The target is a bacterial protein containing a type IV restriction endonuclease (Mrr) domain. Its binding site lies mainly on strands, where aromatic and aliphatic side chains are flanked by basic ones, and extends to nearby helices and loops.

Target sequence: MSQYRKGYLFEKKTHSGVNEIISKFPELKSYGIESRGSKGAADIVFGIYNKKNKRRTWLGIQCKRGYVSMPEKKREVSAAMKNYGMVMFYCTPSKEKKTILEFYPDLEGWIKDWVKSLS

The binder is an antibody Fv with a heavy chain (HC) and a light chain (LC). Numbering is sequential along each chain, and residues without a chain label belong to the target.

Starting design: VH: QVQLVQSGAEVKKPGSSVKVSCKASGYTFTDYNISWVRQAPGQGLEYLGIILVGPNITNYNEKFKGRVTITADKSTSTAYMELSSLRSEDTAVYYCARLPFPPEGFFFSMDVWGQGTMVTVSS VL: DVVMTQSPLSLPVTLGQPASISCRSSQSLLKYSSFTALYWFQQRPGQSPRRLIYEVSNRASGVPDRFSGSGSGTDFTLKISRVEAEDVGVYYCMQTDHLPPTFGQGTKLEIK

The two are predicted to dock like this:
Amino acid sequence: MSQYRKGYLFEKKTHSGVNEIISKFPELKSYGIESRGSKGAADIVFGIYNKKNKRRTWLGIQCKRGYVSMPEKKREVSAAMKNYGMVMFYCTPSKEKKTILEFYPDLEGWIKDWVKSLS
Amino acid sequence: QVQLVQSGAEVKKPGSSVKVSCKASGYTFTDYNISWVRQAPGQGLEYLGIILVGPNITNYNEKFKGRVTITADKSTSTAYMELSSLRSEDTAVYYCARLPFPPEGFFFSMDVWGQGTMVTVSS
Amino acid sequence: DVVMTQSPLSLPVTLGQPASISCRSSQSLLKYSSFTALYWFQQRPGQSPRRLIYEVSNRASGVPDRFSGSGSGTDFTLKISRVEAEDVGVYYCMQTDHLPPTFGQGTKLEIK
């Protein structure tokens, strides 16, 4: 299986995984788009909307099947809102179980805090 | 009032390119997205692509395989669609459409459409 | 790509009578847990498309309540309870549950 094909399948798995996490929050509405042919900063972009408080934001997901250094992840995540207008996350396979997705920062935790935050 | 106004009709030769503009007014341009859809004479609707204006992210229908390029100019509130290597079967009316943010739907709800731009490809 | 199949393709209707248009998808539209990305558009002769229904059953602003949408999974229906002269045109369903977005072939509604 080609590296392109493996990357494509990982993006689709990531898309589904993010949808599963968001589905745990009934106040949220979301839609995700894979940025194929894009010149943007993320592999997948989700718009999220909180129906109760009317807040919205963009989540950018970088899909990496291999190693990405923590300094690089921290740098890109911290700059993403200024550079791209998005809250950025990295998605990688778990080292312990490759069928499990890991997010940096913790996506579910971030969403919990964001849902509870007052603007 | 929300409005999308497109550039005028074009007649093109096979192998050339066309660039259609779509000027938005009546709303904050970067808060919404723009999709492009075409309709060949006597036929149905076909998706070309989308631009998420805020983050500048595009998604294209793979059917067009790099022939379509969608851009946006935030300073003039204008989106553009360029189609290259034109063929006679690209003869169609090209529409831009605005995509609302919830609650009325998310991407692709297409709540406001431009007037359409006829592109005719002939020798 | 998800294929959207409409029936009928041509729908002559007597004024004041109901009309029903079917839209069937080649795959279940169940990707999102909180909504189904299925839309209906109306295109009157010589005009741009106009949104009628979003997310299966929600009427867009300014759409008369004689229009209703229903369905789930692979089967969706647009109904007009009492057809009026202004309803003449072509009706399209569209799905965006699976990219790329795809449209049905259209149903041409005409008055007998």

All structures and binding effects described here come from calculation, not experiment. Each mutant is compared with the parent sequence, meaning the best design up to that point.

The first swap, LC F35E, replaces a CDR-L1 ring that rests against K29. Predicted binding is essentially unchanged, and the swap is not kept. The glutamate only grazes K29, and neighbouring contacts with H15 and Y31 lapse, though attraction to the lysine may compensate.

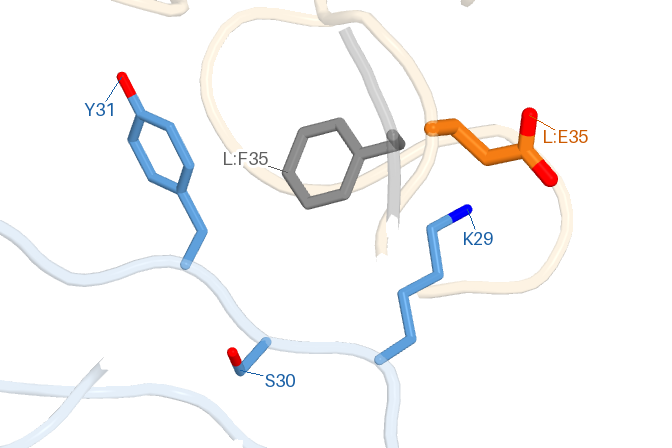
LC F35E beside K29, S30 and Y31, with the old side chain gray, the new one orange and target residues blue. These views use one predicted model apiece and draw its polar contacts as dashes; some don't hold up in repeat predictions, and the text doesn't count them.

HC N59R alters a CDR-H2 asparagine that touches I33 and hydrogen-bonds to the E34 backbone. The calculation shows no clear preference, so the parent sequence stands. Arginine retains both interactions and reaches R36, a gain perhaps cancelled by their like charges and by HC Y60 leaving G37.

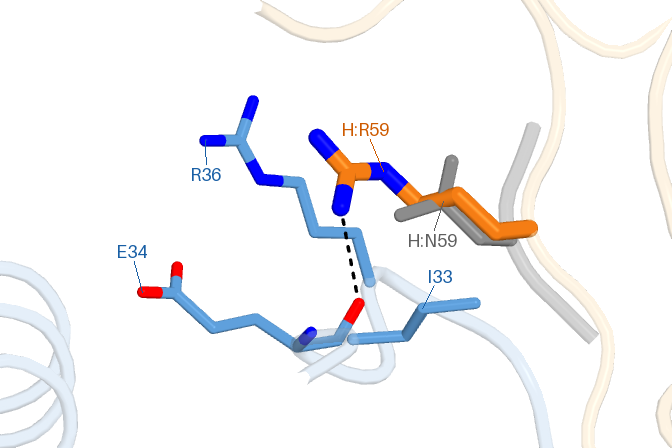
HC N59R with I33, E34 and R36.

In the same loop, HC P55E removes a proline lying against W58 and M86. The mutant performs comparably in silico and is set aside. Glutamate hydrogen-bonds to W58, but the M86 contact and the salt bridge from HC D31 to R56 disappear, suggesting an even trade.

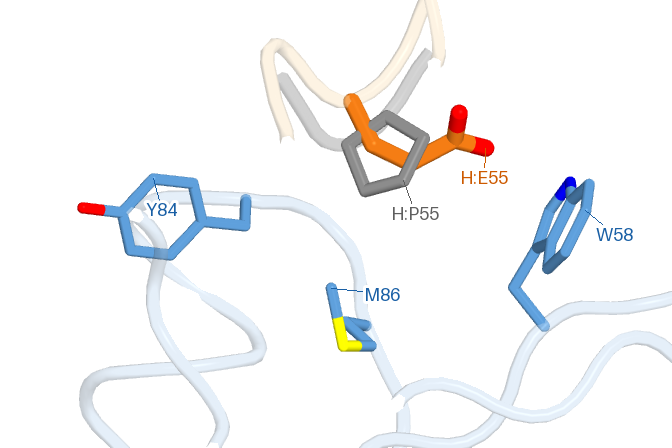
HC P55E with W58, Y84 and M86.

HC I57V trims a side chain that contacts S35, G40 and V45. This swap is predicted to boost binding and enters the parent sequence. Valine keeps S35 and V45 while releasing G40, so the smaller group may fit more comfortably beside the target's loop.

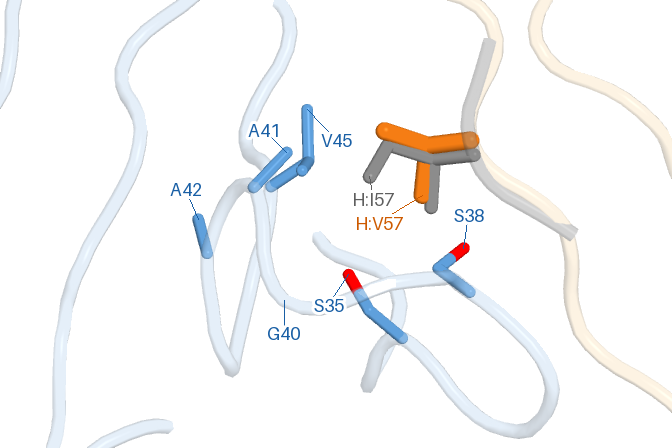
HC I57V among residues including S35, G40 and V45.

HC F101R exchanges a CDR-H3 ring nestled among G47, I48, R56 and W58. Computed binding stays about level, and the phenylalanine is retained. Arginine touches only the like-charged R56, which loses its salt bridge to HC D31. A new hydrogen bond from the HC P102 backbone to R56 may offset these losses.

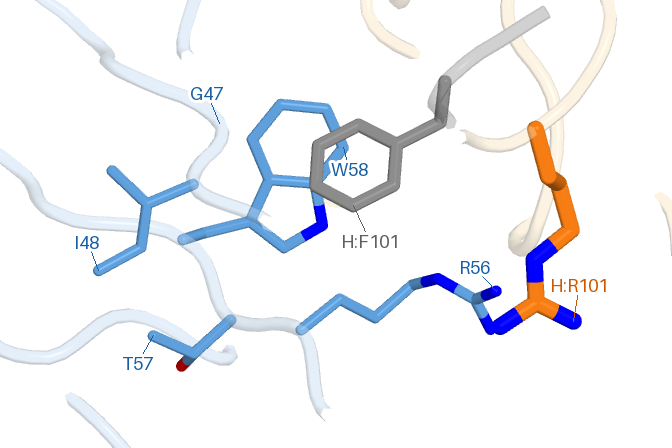
HC F101R with G47, I48, R56 and W58.

HC T58S removes a methyl group from a CDR-H2 residue that hydrogen-bonds to the backbones of R36 and G37. The calculation is indifferent, leaving the parent sequence as it is. Serine keeps only the main-chain bond to R36. HC Y60 gains contact with that arginine, possibly balancing contacts lost elsewhere with I33 and H15.

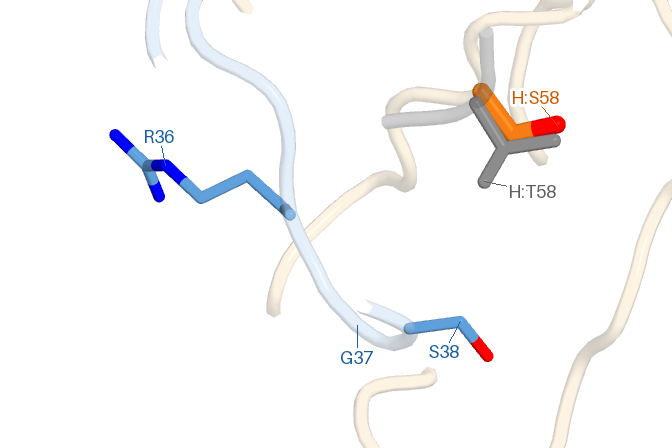
HC T58S with R36, G37 and S38.

In CDR-H3, HC P103E replaces a proline that leans on Y49 and bonds through its backbone to K29. The mutant is favored by the calculation and becomes the parent sequence. Glutamate preserves only the Y49 contact, so direct contacts do not explain the gain. Its charge may suit this lysine-rich surface.

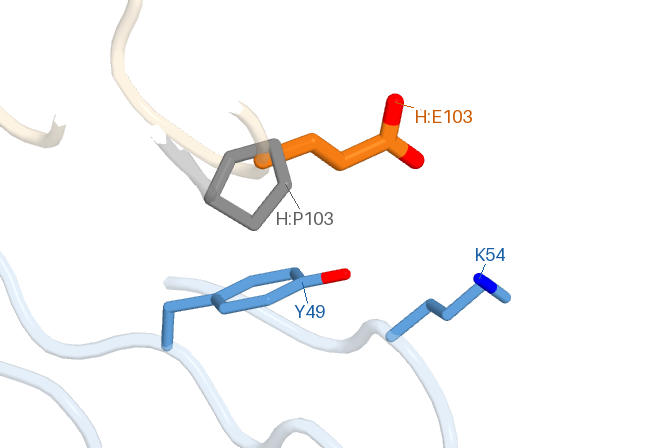
HC P103E with Y49 and K54.

HC L52W enlarges a CDR-H2 leucine seated against I33, V45 and W58. It is predicted to diminish binding sharply and is dropped. Tryptophan still meets I33 and W58 but loses V45, probably because the rigid indole cannot settle into a space suited to leucine.

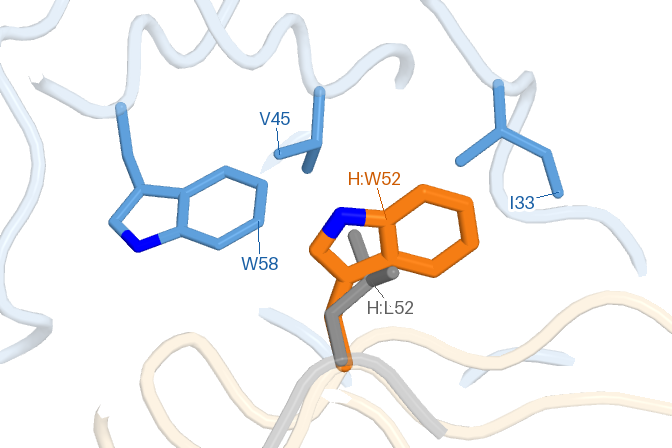
HC L52W with I33, V45 and W58.

LC T96L changes a CDR-L3 residue whose backbone hydrogen-bonds to Y31. This mutant underperforms in silico and is discarded. Leucine keeps the bond and presses against Y31, while HC F106 loses S30, which hints that the added bulk disturbs the neighbouring fit.

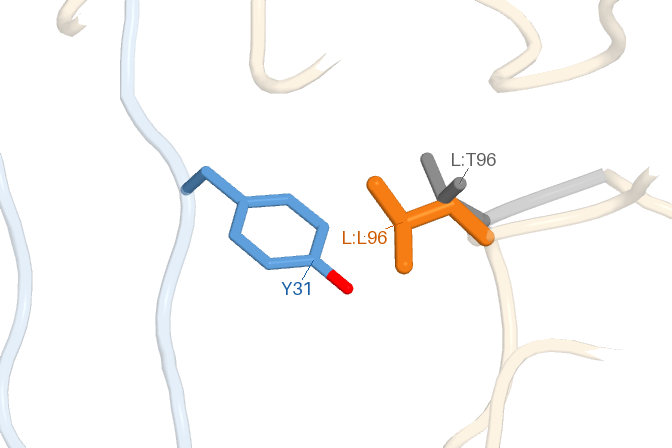
LC T96L beside Y31.

LC T96A instead shortens that threonine, whose link to the target is the backbone bond to Y31. The calculation favors the swap, and it is carried forward. The bond persists and LC Y32 gains contact with S30. Taken with the leucine result, this suggests that a small side chain leaves room for the surrounding aromatic rings.

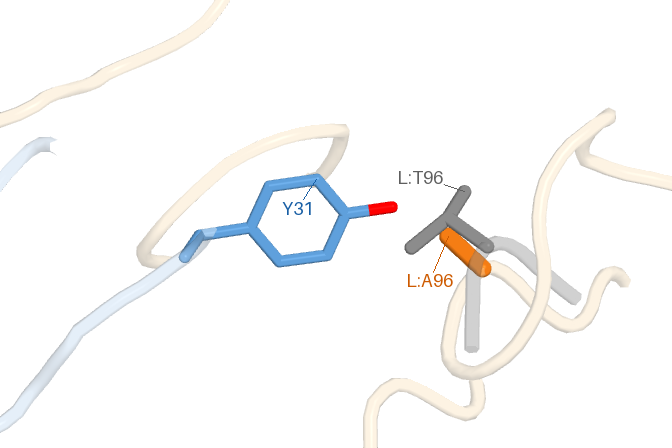
LC T96A beside Y31.

LC S34D puts a charge on a CDR-L1 position where serine touches K29 and hydrogen-bonds to the L28 backbone. It is strongly disfavored by the calculation, so serine stays. Aspartate forms a salt bridge with K51 but abandons both original interactions, and other contacts with H15, N19 and Y49 vanish. The likely cost is the hydroxyl donor, which may help position the loop.

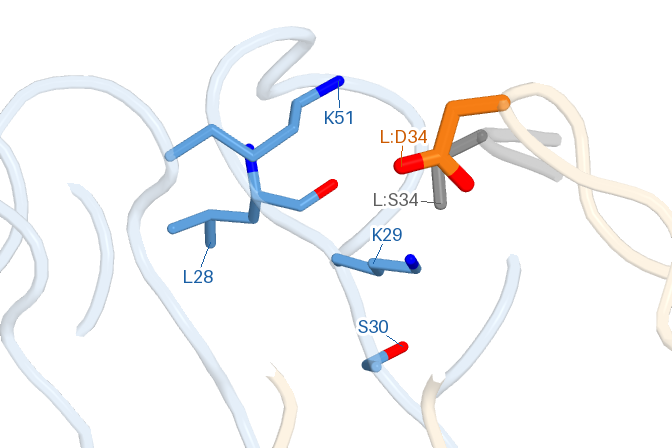
LC S34D with L28, K29, S30 and K51.

HC E103W substitutes a large aromatic group for the glutamate lying against Y49. The mutant underperforms by a wide margin in silico and is not adopted. Tryptophan touches both Y49 and R56, although LC Y32 loses S30. The extra surface apparently cannot make up for the lost charge or the added bulk.

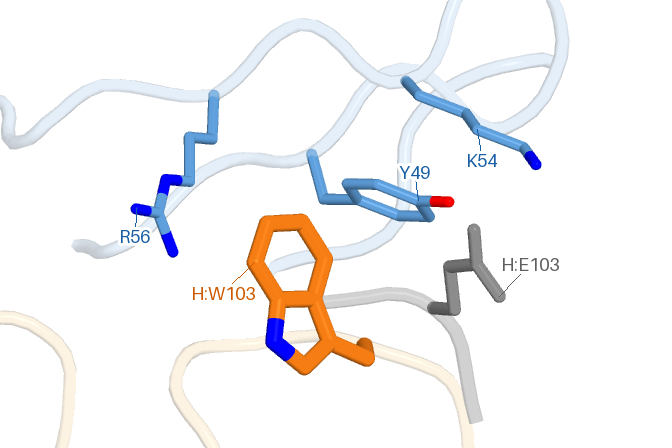
HC E103W with Y49, K54 and R56.

HC F106Y adds a hydroxyl to a CDR-H3 ring surrounded by K29, S30, Y31 and Y49. The swap is predicted to diminish binding greatly and is left out. Tyrosine retains only K29, plausibly because the snug site offers its hydroxyl neither room nor a partner.

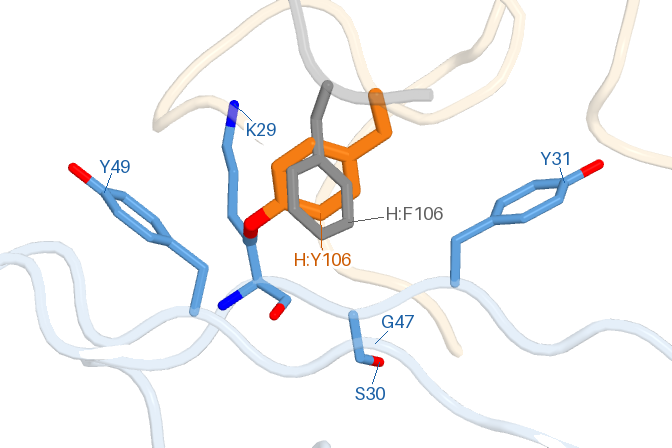
HC F106Y with K29, S30, Y31, G47 and Y49.

LC Y32F takes the hydroxyl from a CDR-L1 tyrosine that contacts N19, S30 and Y31 and hydrogen-bonds to H15 and the G32 backbone. The calculation disfavors this mutant, and tyrosine remains. Phenylalanine forms neither bond and touches only N19, implying that the hydroxyl anchors the ring.

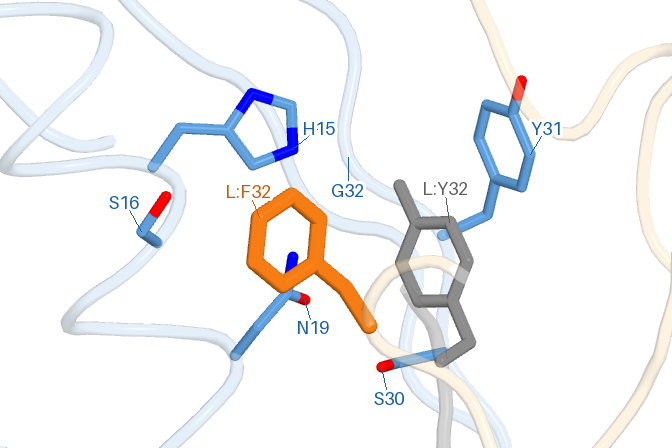
LC Y32F among residues including H15, N19, S30, Y31 and G32.

LC F35T places a small polar residue where the ring lies against K29. It underperforms the parent sequence in silico and is not kept. Threonine makes no lasting target contact, HC F106 loses K29 and Y49, and LC K31 loses H15. Since glutamate is tolerated in the starting design, this position may need either the reach or the charge to engage K29.

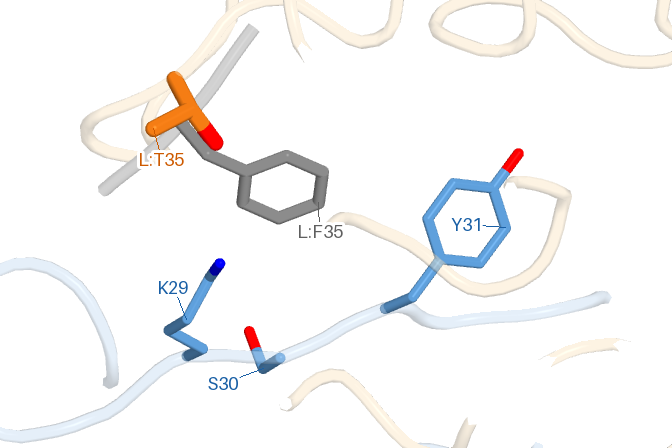
LC F35T with K29, S30 and Y31.

HC E103Y exchanges the glutamate next to Y49 for tyrosine. The swap is heavily disfavored by the calculation, and glutamate is retained. Tyrosine still touches Y49 and LC F35 gains Y31, but HC F106 parts from K29 and Y49. As with tryptophan, a bulky neutral ring seems a poor substitute for the acid.

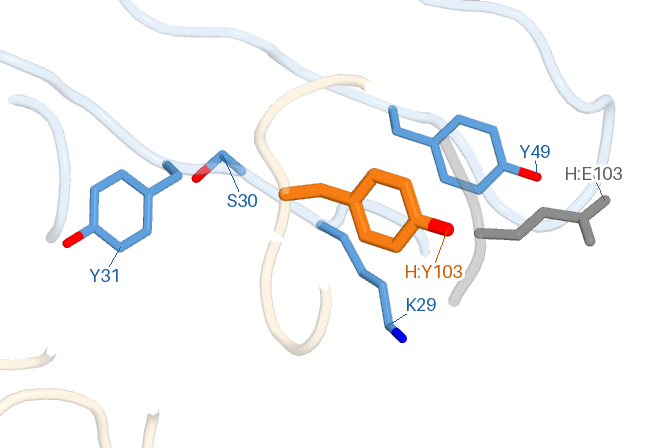
HC E103Y with K29, S30, Y31 and Y49, the old binder superimposed on the new pose.

HC P102Y replaces a CDR-H3 proline that only brushes Y49 and R56. The mutant outperforms the parent sequence in silico and takes its place. Tyrosine rests against Y49, and backbone hydrogen bonds form from HC F101 to R56 and from HC E103 to K29, although HC P55 loses M86. Both the new ring and release from proline's constraint may help seat the loop.

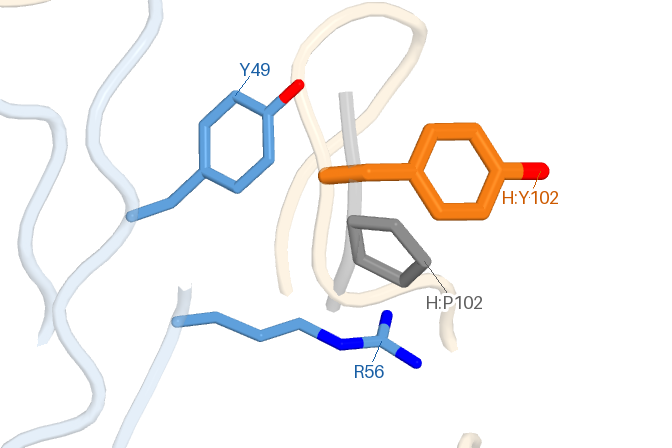
HC P102Y with Y49 and R56.

The best design overall combines HC I57V, HC P102Y, HC P103E and LC T96A. It far outperforms the starting design in silico, and its interface is predicted with confidence.

Final design: VH: QVQLVQSGAEVKKPGSSVKVSCKASGYTFTDYNISWVRQAPGQGLEYLGIILVGPNVTNYNEKFKGRVTITADKSTSTAYMELSSLRSEDTAVYYCARLPFYEEGFFFSMDVWGQGTMVTVSS VL: DVVMTQSPLSLPVTLGQPASISCRSSQSLLKYSSFTALYWFQQRPGQSPRRLIYEVSNRASGVPDRFSGSGSGTDFTLKISRVEAEDVGVYYCMQADHLPPTFGQGTKLEIK

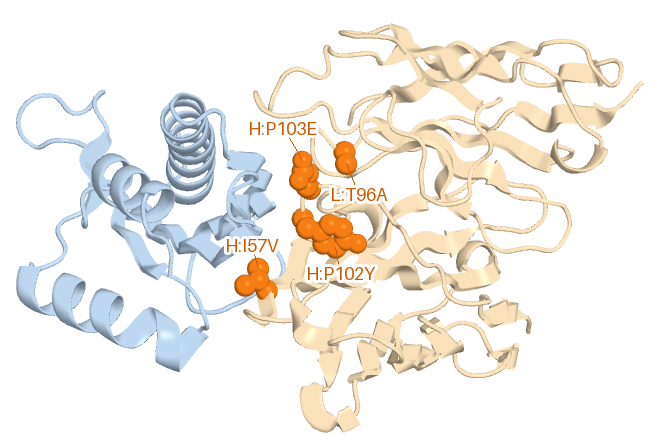
The final complex, with the target pale blue, the binder pale orange and side chains that differ from the start as orange spheres.

Against this target, the predictions favor a closely fitted hydrophobic cover over the strands. HC L52 and HC V57 supply modest aliphatic groups to the patch formed by I33, V45 and W58. Aromatic rings at HC 101, 102 and 106 to 108 spread over Y31, Y49 and W58, though HC 101 tolerates arginine. Around this core, the modelled interface relies on hydroxyl-bearing residues at LC 32 and LC 34 and includes salt bridges from HC D31 to R56 and from LC E55 to K29. The calculation also prefers glutamate at HC 103, a small residue at LC 96, and a side chain at LC 35 that can reach or attract K29.

The swaps to avoid, by these predictions, are those that add bulk at HC 52 or LC 96, put a ring at HC 103 or a hydroxyl on HC F106, shorten LC F35 to threonine, or give up the hydroxyl of LC Y32 or LC S34, even where a salt bridge is gained in return.